Editing a nanobody against a LytTR family regulator

How can a binder cover exposed hydrocarbon while also satisfying the charged groups beside it? This site on a LytTR family transcriptional regulator from Spirosoma profusum poses that problem, with leucine, isoleucine and phenylalanine lying near arginine and lysine.

The target sequence is: METIELRGTKSRRRVEIRFIEYCVSDGNYTYVYLKGEQPVLMAKTLLRFAEQLPNFIRIHKGTLVNPAHIIGHRSQKGNVLVCLSGDRALLVSRRRATGFRQQLFGQTN

The starting nanobody is: QVQLVESGGGLVQPGGSLRLSCAASGFNFRFFAMSWVRQAPGEGFEWVSSIYSDGGTEDGDSAKGRFTTSRDDAKNTLYLQMSNLQPEDTGVYYCATGHIPNGKTEAASWGQGTQVTVSS

Co-folded model of the target and the binder:
Amino acid sequence: METIELRGTKSRRRVEIRFIEYCVSDGNYTYVYLKGEQPVLMAKTLLRFAEQLPNFIRIHKGTLVNPAHIIGHRSQKGNVLVCLSGDRALLVSRRRATGFRQQLFGQTN
Amino acid sequence: QVQLVESGGGLVQPGGSLRLSCAASGFNFRFFAMSWVRQAPGEGFEWVSSIYSDGGTEDGDSAKGRFTTSRDDAKNTLYLQMSNLQPEDTGVYYCATGHIPNGKTEAASWGQGTQVTVSS
Repeated sequence: METIELRGTKSRRRVEIRFIEYCVSDGNYTYVYLKGEQPVLMAKTLLRFAEQLPNFIRIHKGTLVNPAHIIGHRSQKGNVLVCLSGDRALLVSRRRATGFRQQLFGQTN
Repeated sequence: QVQLVESGGGLVQPGGSLRLSCAASGFNFRFFAMSWVRQAPGEGFEWVSSIYSDGGTEDGDSAKGRFTTSRDDAKNTLYLQMSNLQPEDTGVYYCATGHIPNGKTEAASWGQGTQVTVSS
């Protein structure tokens, strides 16, 4: 199993990468959303954190998602939304929508 | 389009075993977690298990100690090995995309299901 160290402002811990659901930018900090837990705030930019997570997909300028937690996707008013458990949905920016579909669903023209 | 096709169900005696398969297509299977969910006659949907892209599994209470979930990413196939089956395991077994421990959700893609019947 693969793990990664999360360095918070007051602490650090090692987590299994499969339990990271998604990450959201907050300035120079990153909120890391973990399955079954409160988010962890890291003193690392989303871009720097993403370098450690090559299988995660950037769906919005401020959002990185673990495909292992994607259960589906849908369209809403011309936007693509990524669906996670617990009725959560994350916006895929229009710029990234084609690449997102191609990477996860195989075929686009 | 995402397609999931379950197979391997049937009639088995109590204490017996079955191996279910789910053939997946229309998406990059190796990146997704996958789940098994079942529905007994007249009841709601019960999450059975999930498997992550790294092969790690989580089991619902009904599966612990009896069922083993696996995947073959080269064949785009999800498996459920069931052992020591009992009548309360009777139902339709579905595979679905994602980790869905709360059961049925329209956000996931679902197969049509395969019937498992445990009866003497």

Numbering runs sequentially along each chain, without an antibody scheme. All structures and outcomes here are computed predictions, not measurements. Each round edits the current lead, the best binder so far, and is judged against it.

Binder Glu58, in CDR2, forms a salt bridge with target Lys35. Is predicted binding up, down or flat after Glu58Asp? Down, by a lot. The bridge survives, while binder Tyr52 leaves target Phe19 and hydrogen-bonds to Lys35. The shorter acid may keep its partner at the expense of neighbouring packing.

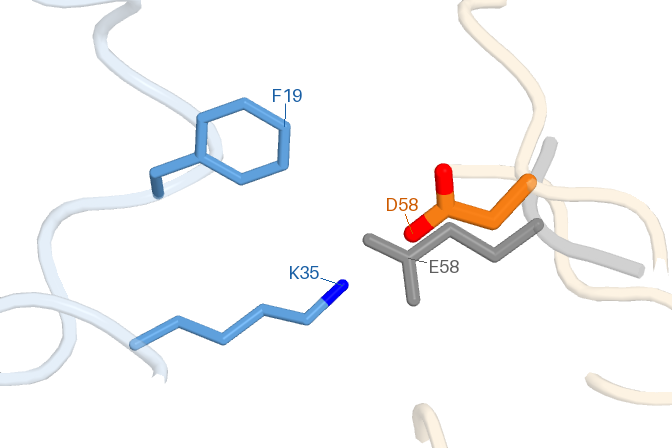
Glu58Asp near target Phe19 and Lys35, with the old side chain gray, the new one orange and target residues blue. Throughout, dashed lines are the polar contacts of just the one model drawn; the text follows the consensus of the predictions, so the two can differ.

Binder Phe32, in CDR1, nestles against target Ile70, Leu104 and Phe105. True or false: Phe32Arg leaves predicted binding about the same? False; it is far worse. No reliable bound arrangement emerges, probably because a charge suits this nonpolar patch poorly.

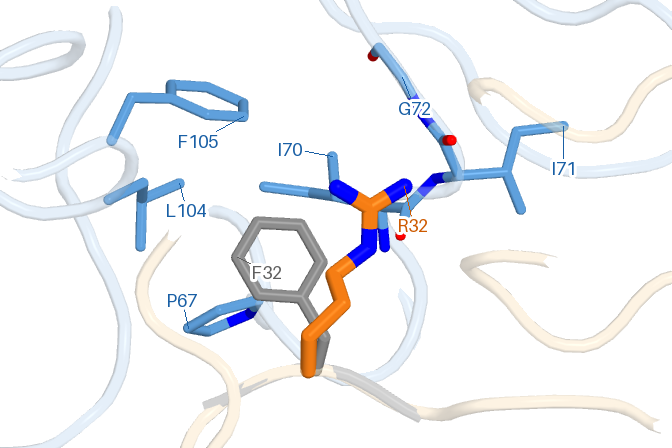
Phe32Arg laid onto the earlier pose, near target Ile70, Leu104 and Phe105.

Binder Tyr52 rests against target Arg18 and Phe19. How does Tyr52Gln affect predicted binding? Very negatively. The nanobody can no longer be placed with confidence, suggesting that an amide cannot replace the broad aromatic face.

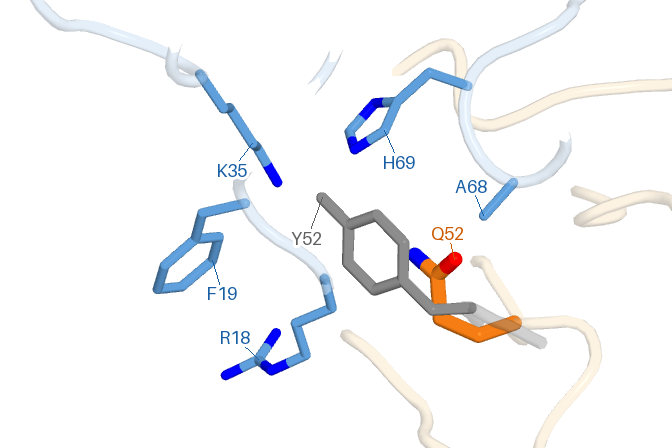
Tyr52Gln near target Arg18, Phe19 and His69.

Binder Asn28 hydrogen-bonds to the backbone of target Gln103, and meets Leu104 through packing and a backbone hydrogen bond. Does Asn28Val gain or lose predicted affinity? It gains, and becomes the current lead. Valine gives up the Gln103 bond but keeps the Leu104 interactions, so a compact nonpolar group may simply be the better neighbour for leucine.

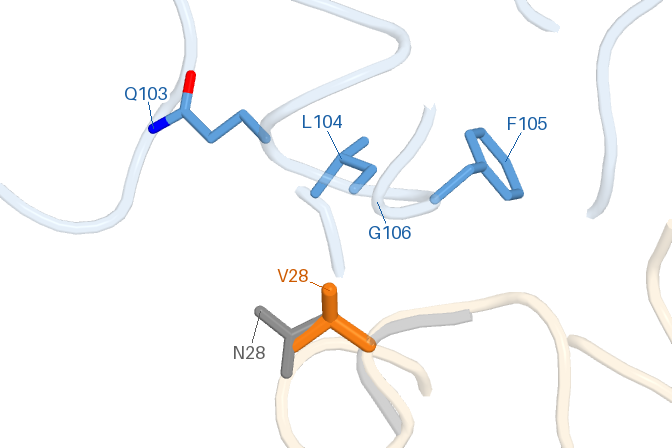
Asn28Val near target Gln103 and Leu104.

Binder Phe31 touches target Leu104 and shares a backbone hydrogen bond with Ala68, while binder His99, in CDR3, only grazes target Lys35, Ile71 and Ser85. Should we expect Phe31Met + His99Tyr to bind worse? No, it is predicted to bind better, and both edits are kept. Met31 loses the backbone bond but contacts target Pro67 and Leu104, Tyr99 lies against Lys35, and binder Ala33 meets Ala68. Flexible methionine may fit more snugly, or tyrosine may cover the lysine's hydrocarbon stem; their effects cannot be separated.

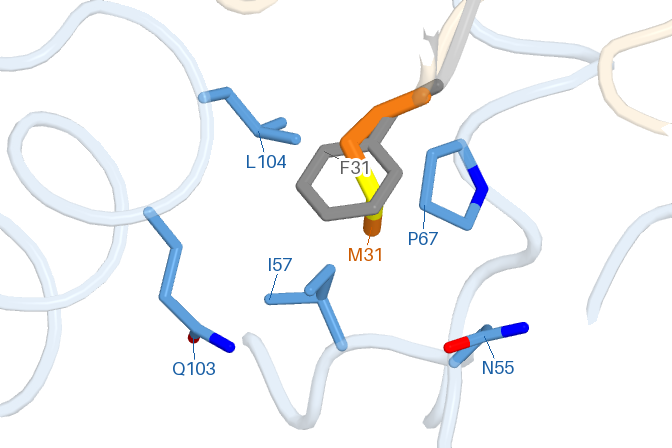
Phe31Met near target Pro67 and Leu104.

Binder Phe32 occupies its nonpolar patch, and binder Ala107 touches target Ile71 and Cys83. Does predicted binding rise, fall or hold with Phe32Tyr + Ala107Glu? It falls sharply. Tyr32 retains only target Leu104. Glu107 keeps alanine's contacts and forms a salt bridge with target Arg74, but also approaches Asp87. Lost packing and repulsion between acids could both contribute.

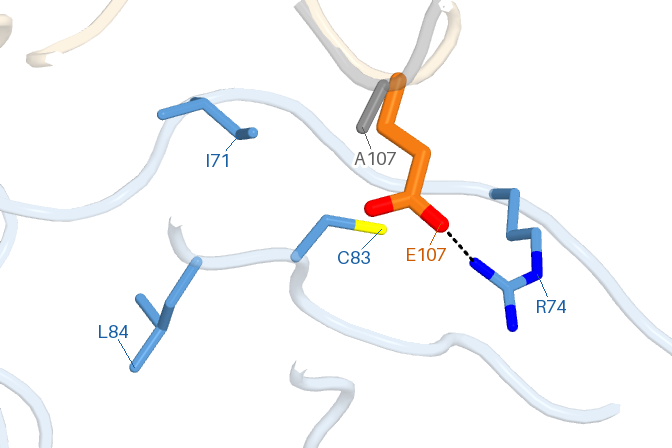
Ala107Glu near target Ile71, Arg74 and Cys83.

Binder Gly98 skims target Ile70 and Ile71, beside the patch under binder Phe32. Is it true that Phe32Asn + Gly98Leu matches the current lead? No, predicted binding is much weaker. No convincing complex forms. Losing the ring is a likely cause, though leucine may also crowd the interface.

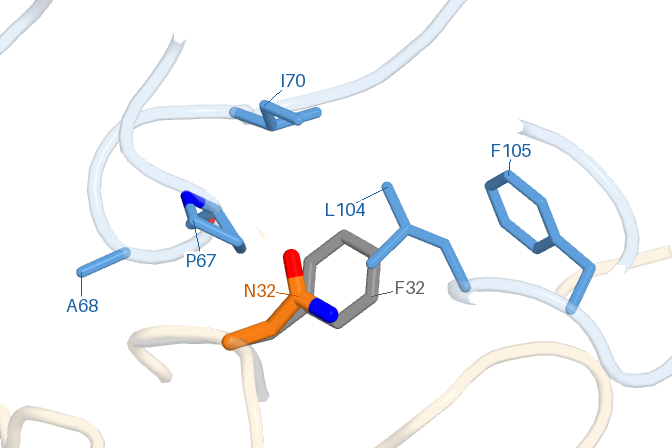
Phe32Asn laid onto the earlier pose, near target Ile70, Leu104 and Phe105.

Binder Phe27 presses on target Phe105, which binder Gly26 only brushes. What does Gly26Leu + Phe27Lys do to predicted binding? It weakens it greatly. Leu26 reaches Phe105, but Lys27 contacts target Gly106 instead, and binder Val28 loses its backbone bond to Leu104. The leucine apparently cannot make up for the missing ring.

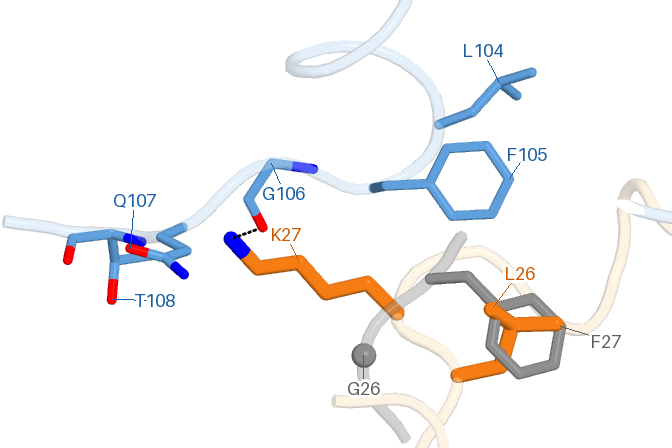
Gly26Leu + Phe27Lys near target Leu104, Phe105 and Gly106.

Binder Gly26 borders target Phe105, and binder Tyr99 covers target Lys35. Is affinity gained or lost with Gly26Asp + Tyr99Glu? A large loss is predicted. The binder's placement becomes uncertain. An acid near lysine looks attractive, but may not repay the lost packing, and Asp26 could carry its own cost.

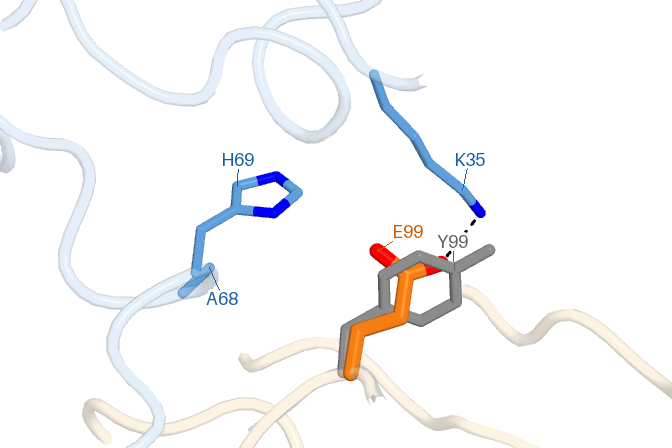
Tyr99Glu near target Lys35, Ala68 and His69.

Binder Ala33 touches target Ala68, next to where binder Phe32 meets Ile70, Leu104 and Phe105. Should Phe32Tyr + Ala33Met bind worse than the current lead? Yes, far worse by prediction. There is no dependable pose to inspect, but both edits add bulk where room may be scarce.

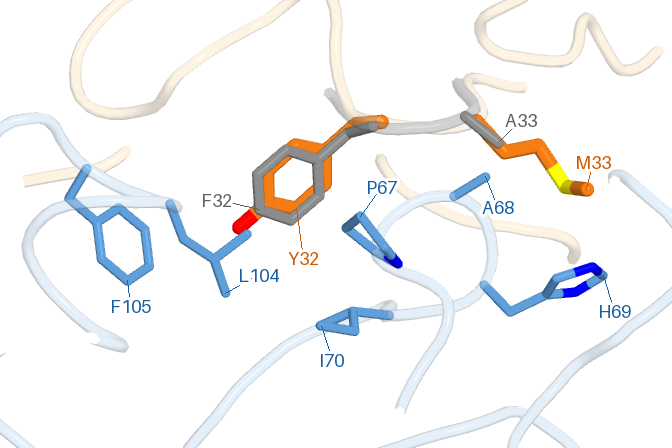
Phe32Tyr + Ala33Met near target Ala68, Ile70 and Leu104.

Phe32Gly removes the binder side chain that meets target Ile70, Leu104 and Phe105. Is predicted binding up, down or flat? Far down. The nanobody finds no clear placement. Since glycine adds neither charge nor bulk, the ring's own packing probably matters, although a looser loop could also contribute.

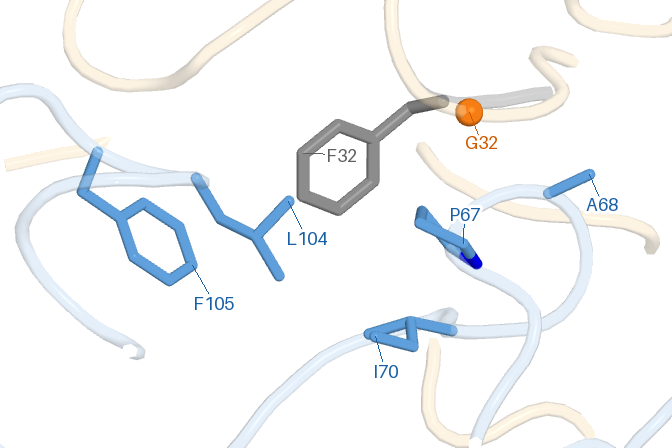
Phe32Gly laid onto the earlier pose, near target Ile70, Leu104 and Phe105.

Phe27Lys, now alone, replaces a binder ring resting on target Phe105. True or false: the variant and the current lead bind about equally? False; the variant is predicted to be far weaker. Lys27 merely grazes target Gln102, and binder Val28 again loses its backbone bond to Leu104. The ring may help hold this stretch of CDR1 in register.

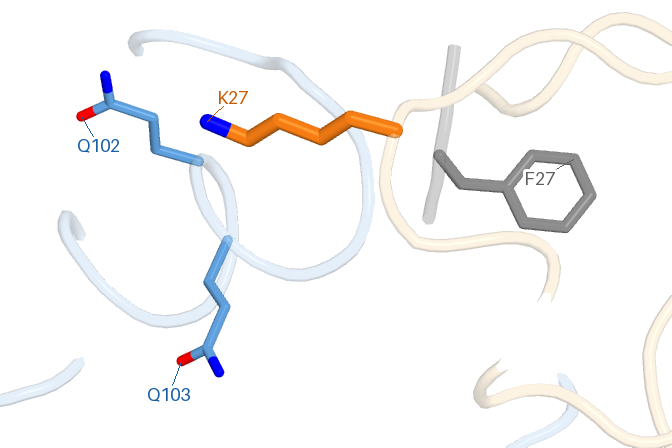
Phe27Lys near target Gln102 and Gln103, with the old binder laid onto the new pose.

Phe32Tyr by itself adds just a hydroxyl to the binder ring contacting target Ile70, Leu104 and Phe105. How is modelled binding affected? It suffers severely. Tyr32 keeps only Leu104, and binder framework residue Val2 loses target Phe105. The patch seems unable to accommodate a polar tip, which could also explain the earlier pairs containing this edit.

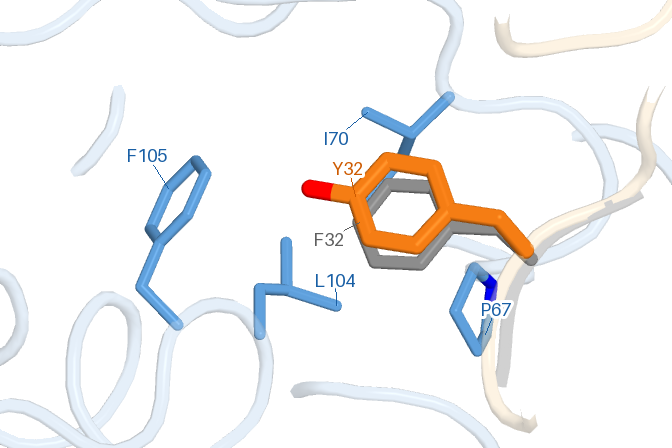
Phe32Tyr near target Pro67, Ile70, Leu104 and Phe105.

Binder Val28 sits against target Leu104, and binder Ala107 against target Ile71 and Cys83. Does Val28Met + Ala107Leu gain or lose predicted affinity? It loses affinity. Both larger residues keep the same partners, including the backbone bond to Leu104, so the contacts do not explain the decline.

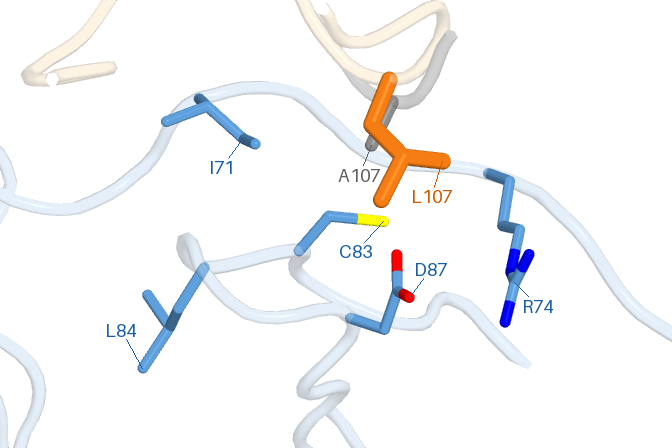
Ala107Leu near target Ile71 and Cys83.

Binder Val28 contacts target Leu104, while binder Ala108 hardly reaches target Ile71. Would Val28Asn + Ala108Met be expected to bind worse? Yes, worse than the current lead. Asn28 regains its Gln103 bond. Met108 meets target Ile71, Gly72 and Cys83 as binder Ala107 loses its packing, and binder Glu106 touches target Ser85 and hydrogen-bonds to the Gly86 backbone. Undoing the earlier valine gain may outweigh these additions.

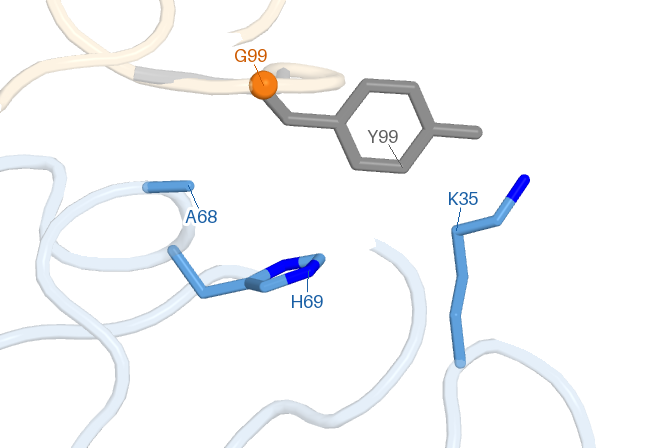
Val28Asn near target Gln103 and Leu104.

Binder Phe27 and Val28 lie against target Phe105 and Leu104, respectively. Does Phe27Leu + Val28Asp raise, lower or preserve predicted binding? It lowers it steeply. Both positions keep their contacts, though binder Ala33 loses target Ala68. A smaller surface against Phe105, or an acid beside leucine, may be responsible.

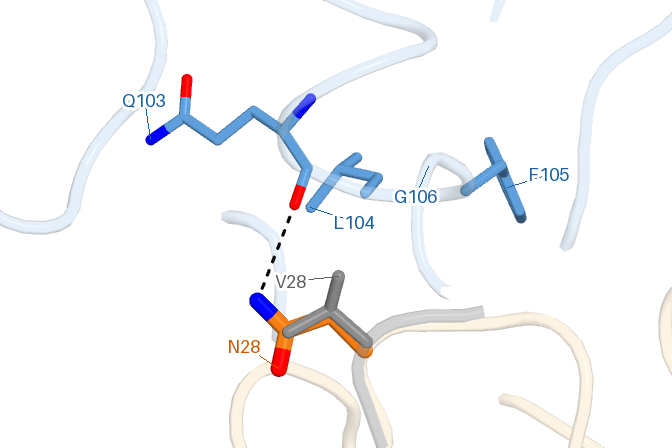
Val28Asn, the preceding round's edit, near target Gln103 and Leu104.



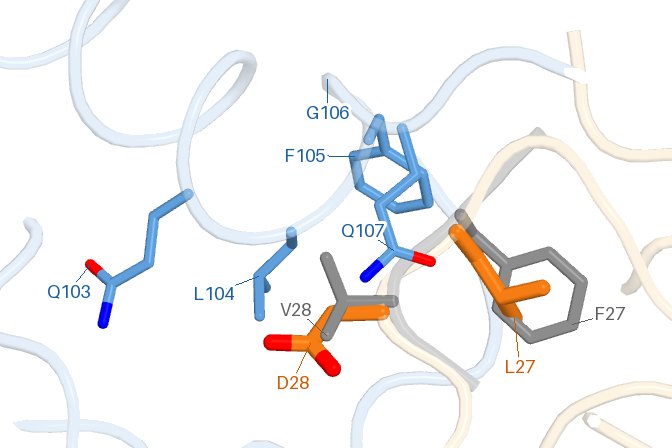
Phe27Leu + Val28Asp near target Leu104 and Phe105.

Binder Ala33 touches target Ala68, and binder Tyr52 leans on target Arg18 and Phe19. Is it true that Ala33Arg + Tyr52Arg binds about as well as the current lead? No, it is predicted to bind far worse. No trustworthy pose emerges. Long cations may clash or be repelled near target Arg18 and Lys35, and the tyrosine ring is lost too.

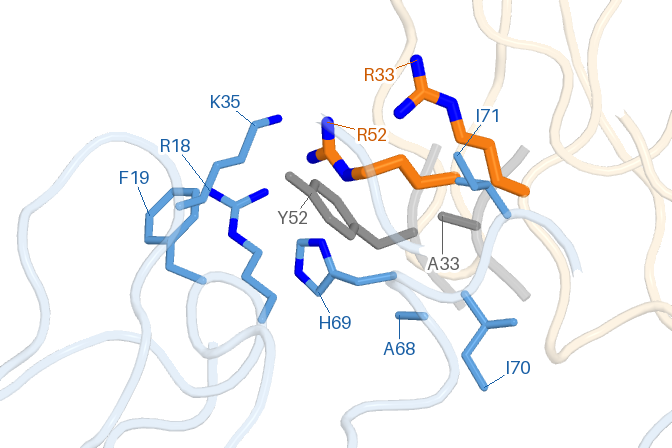
Ala33Arg + Tyr52Arg near target Arg18, Phe19, Lys35 and Ala68.

Binder Gly26 and Gly56 make only glancing contact with target Phe105 and Arg18, respectively. How does Gly26Ala + Gly56Tyr affect predicted binding? Positively, and both edits are kept. Ala26 still only brushes Phe105, whereas Tyr56 lies against Arg18 and Phe19. Binder Tyr52 gains target His69, and binder Ala33 loses Ala68. The added aromatic packing is a plausible reason, but neither edit is tested alone.

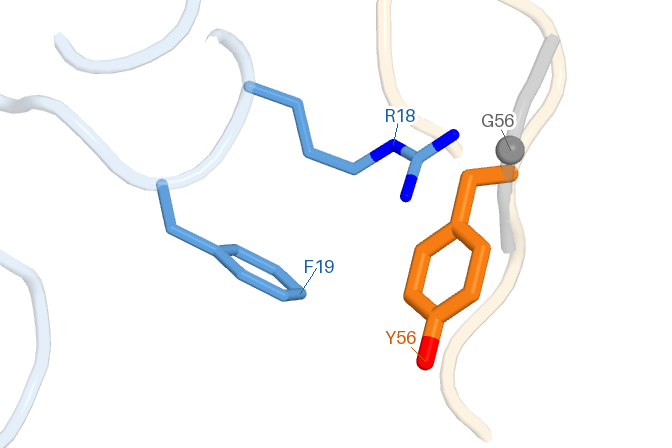
Gly56Tyr near target Arg18 and Phe19.

The best design carries Gly26Ala + Asn28Val + Phe31Met + Gly56Tyr + His99Tyr. It is predicted to bind far better than the start, with a confidently modelled interface.

Its sequence is: QVQLVESGGGLVQPGGSLRLSCAASAFVFRMFAMSWVRQAPGEGFEWVSSIYSDGYTEDGDSAKGRFTTSRDDAKNTLYLQMSNLQPEDTGVYYCATGYIPNGKTEAASWGQGTQVTVSS

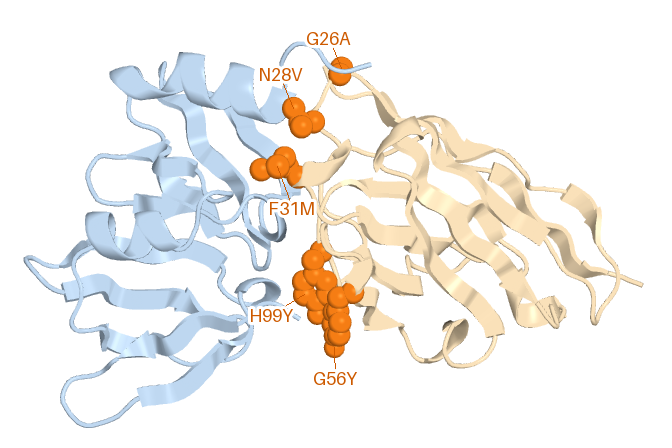
The final complex, with the target pale blue, the binder pale orange and side chains that differ from the start as orange spheres.

The predictions favor a nonpolar CDR1 face over target Pro67, Ile70, Leu104 and Phe105. That means phenylalanine at binder positions 27 and 32, compact valine at 28 with its backbone bond intact, and methionine as a workable choice at 31. Around target Arg18, Phe19 and Lys35, they favor binder tyrosines at 52 and 99, and probably 56, alongside salt bridges from Asp54 to Arg18 and Glu58 to Lys35. Binder Thr97 hydrogen-bonds to the backbone of target Ile71, while Ile100 and small Ala107 pack against that residue.

They disfavor even an added hydroxyl at binder position 32, lysine at 27, a shorter acid at 58, and removing the rings at 52 or 99: Tyr99Gly alone, which strips away the side chain covering target Lys35, is predicted to bind far worse and yields no reliable pose. Every variant that introduces a new charge fares far worse, so the predictions favor keeping the existing salt bridges and adding well-fitted packing around them.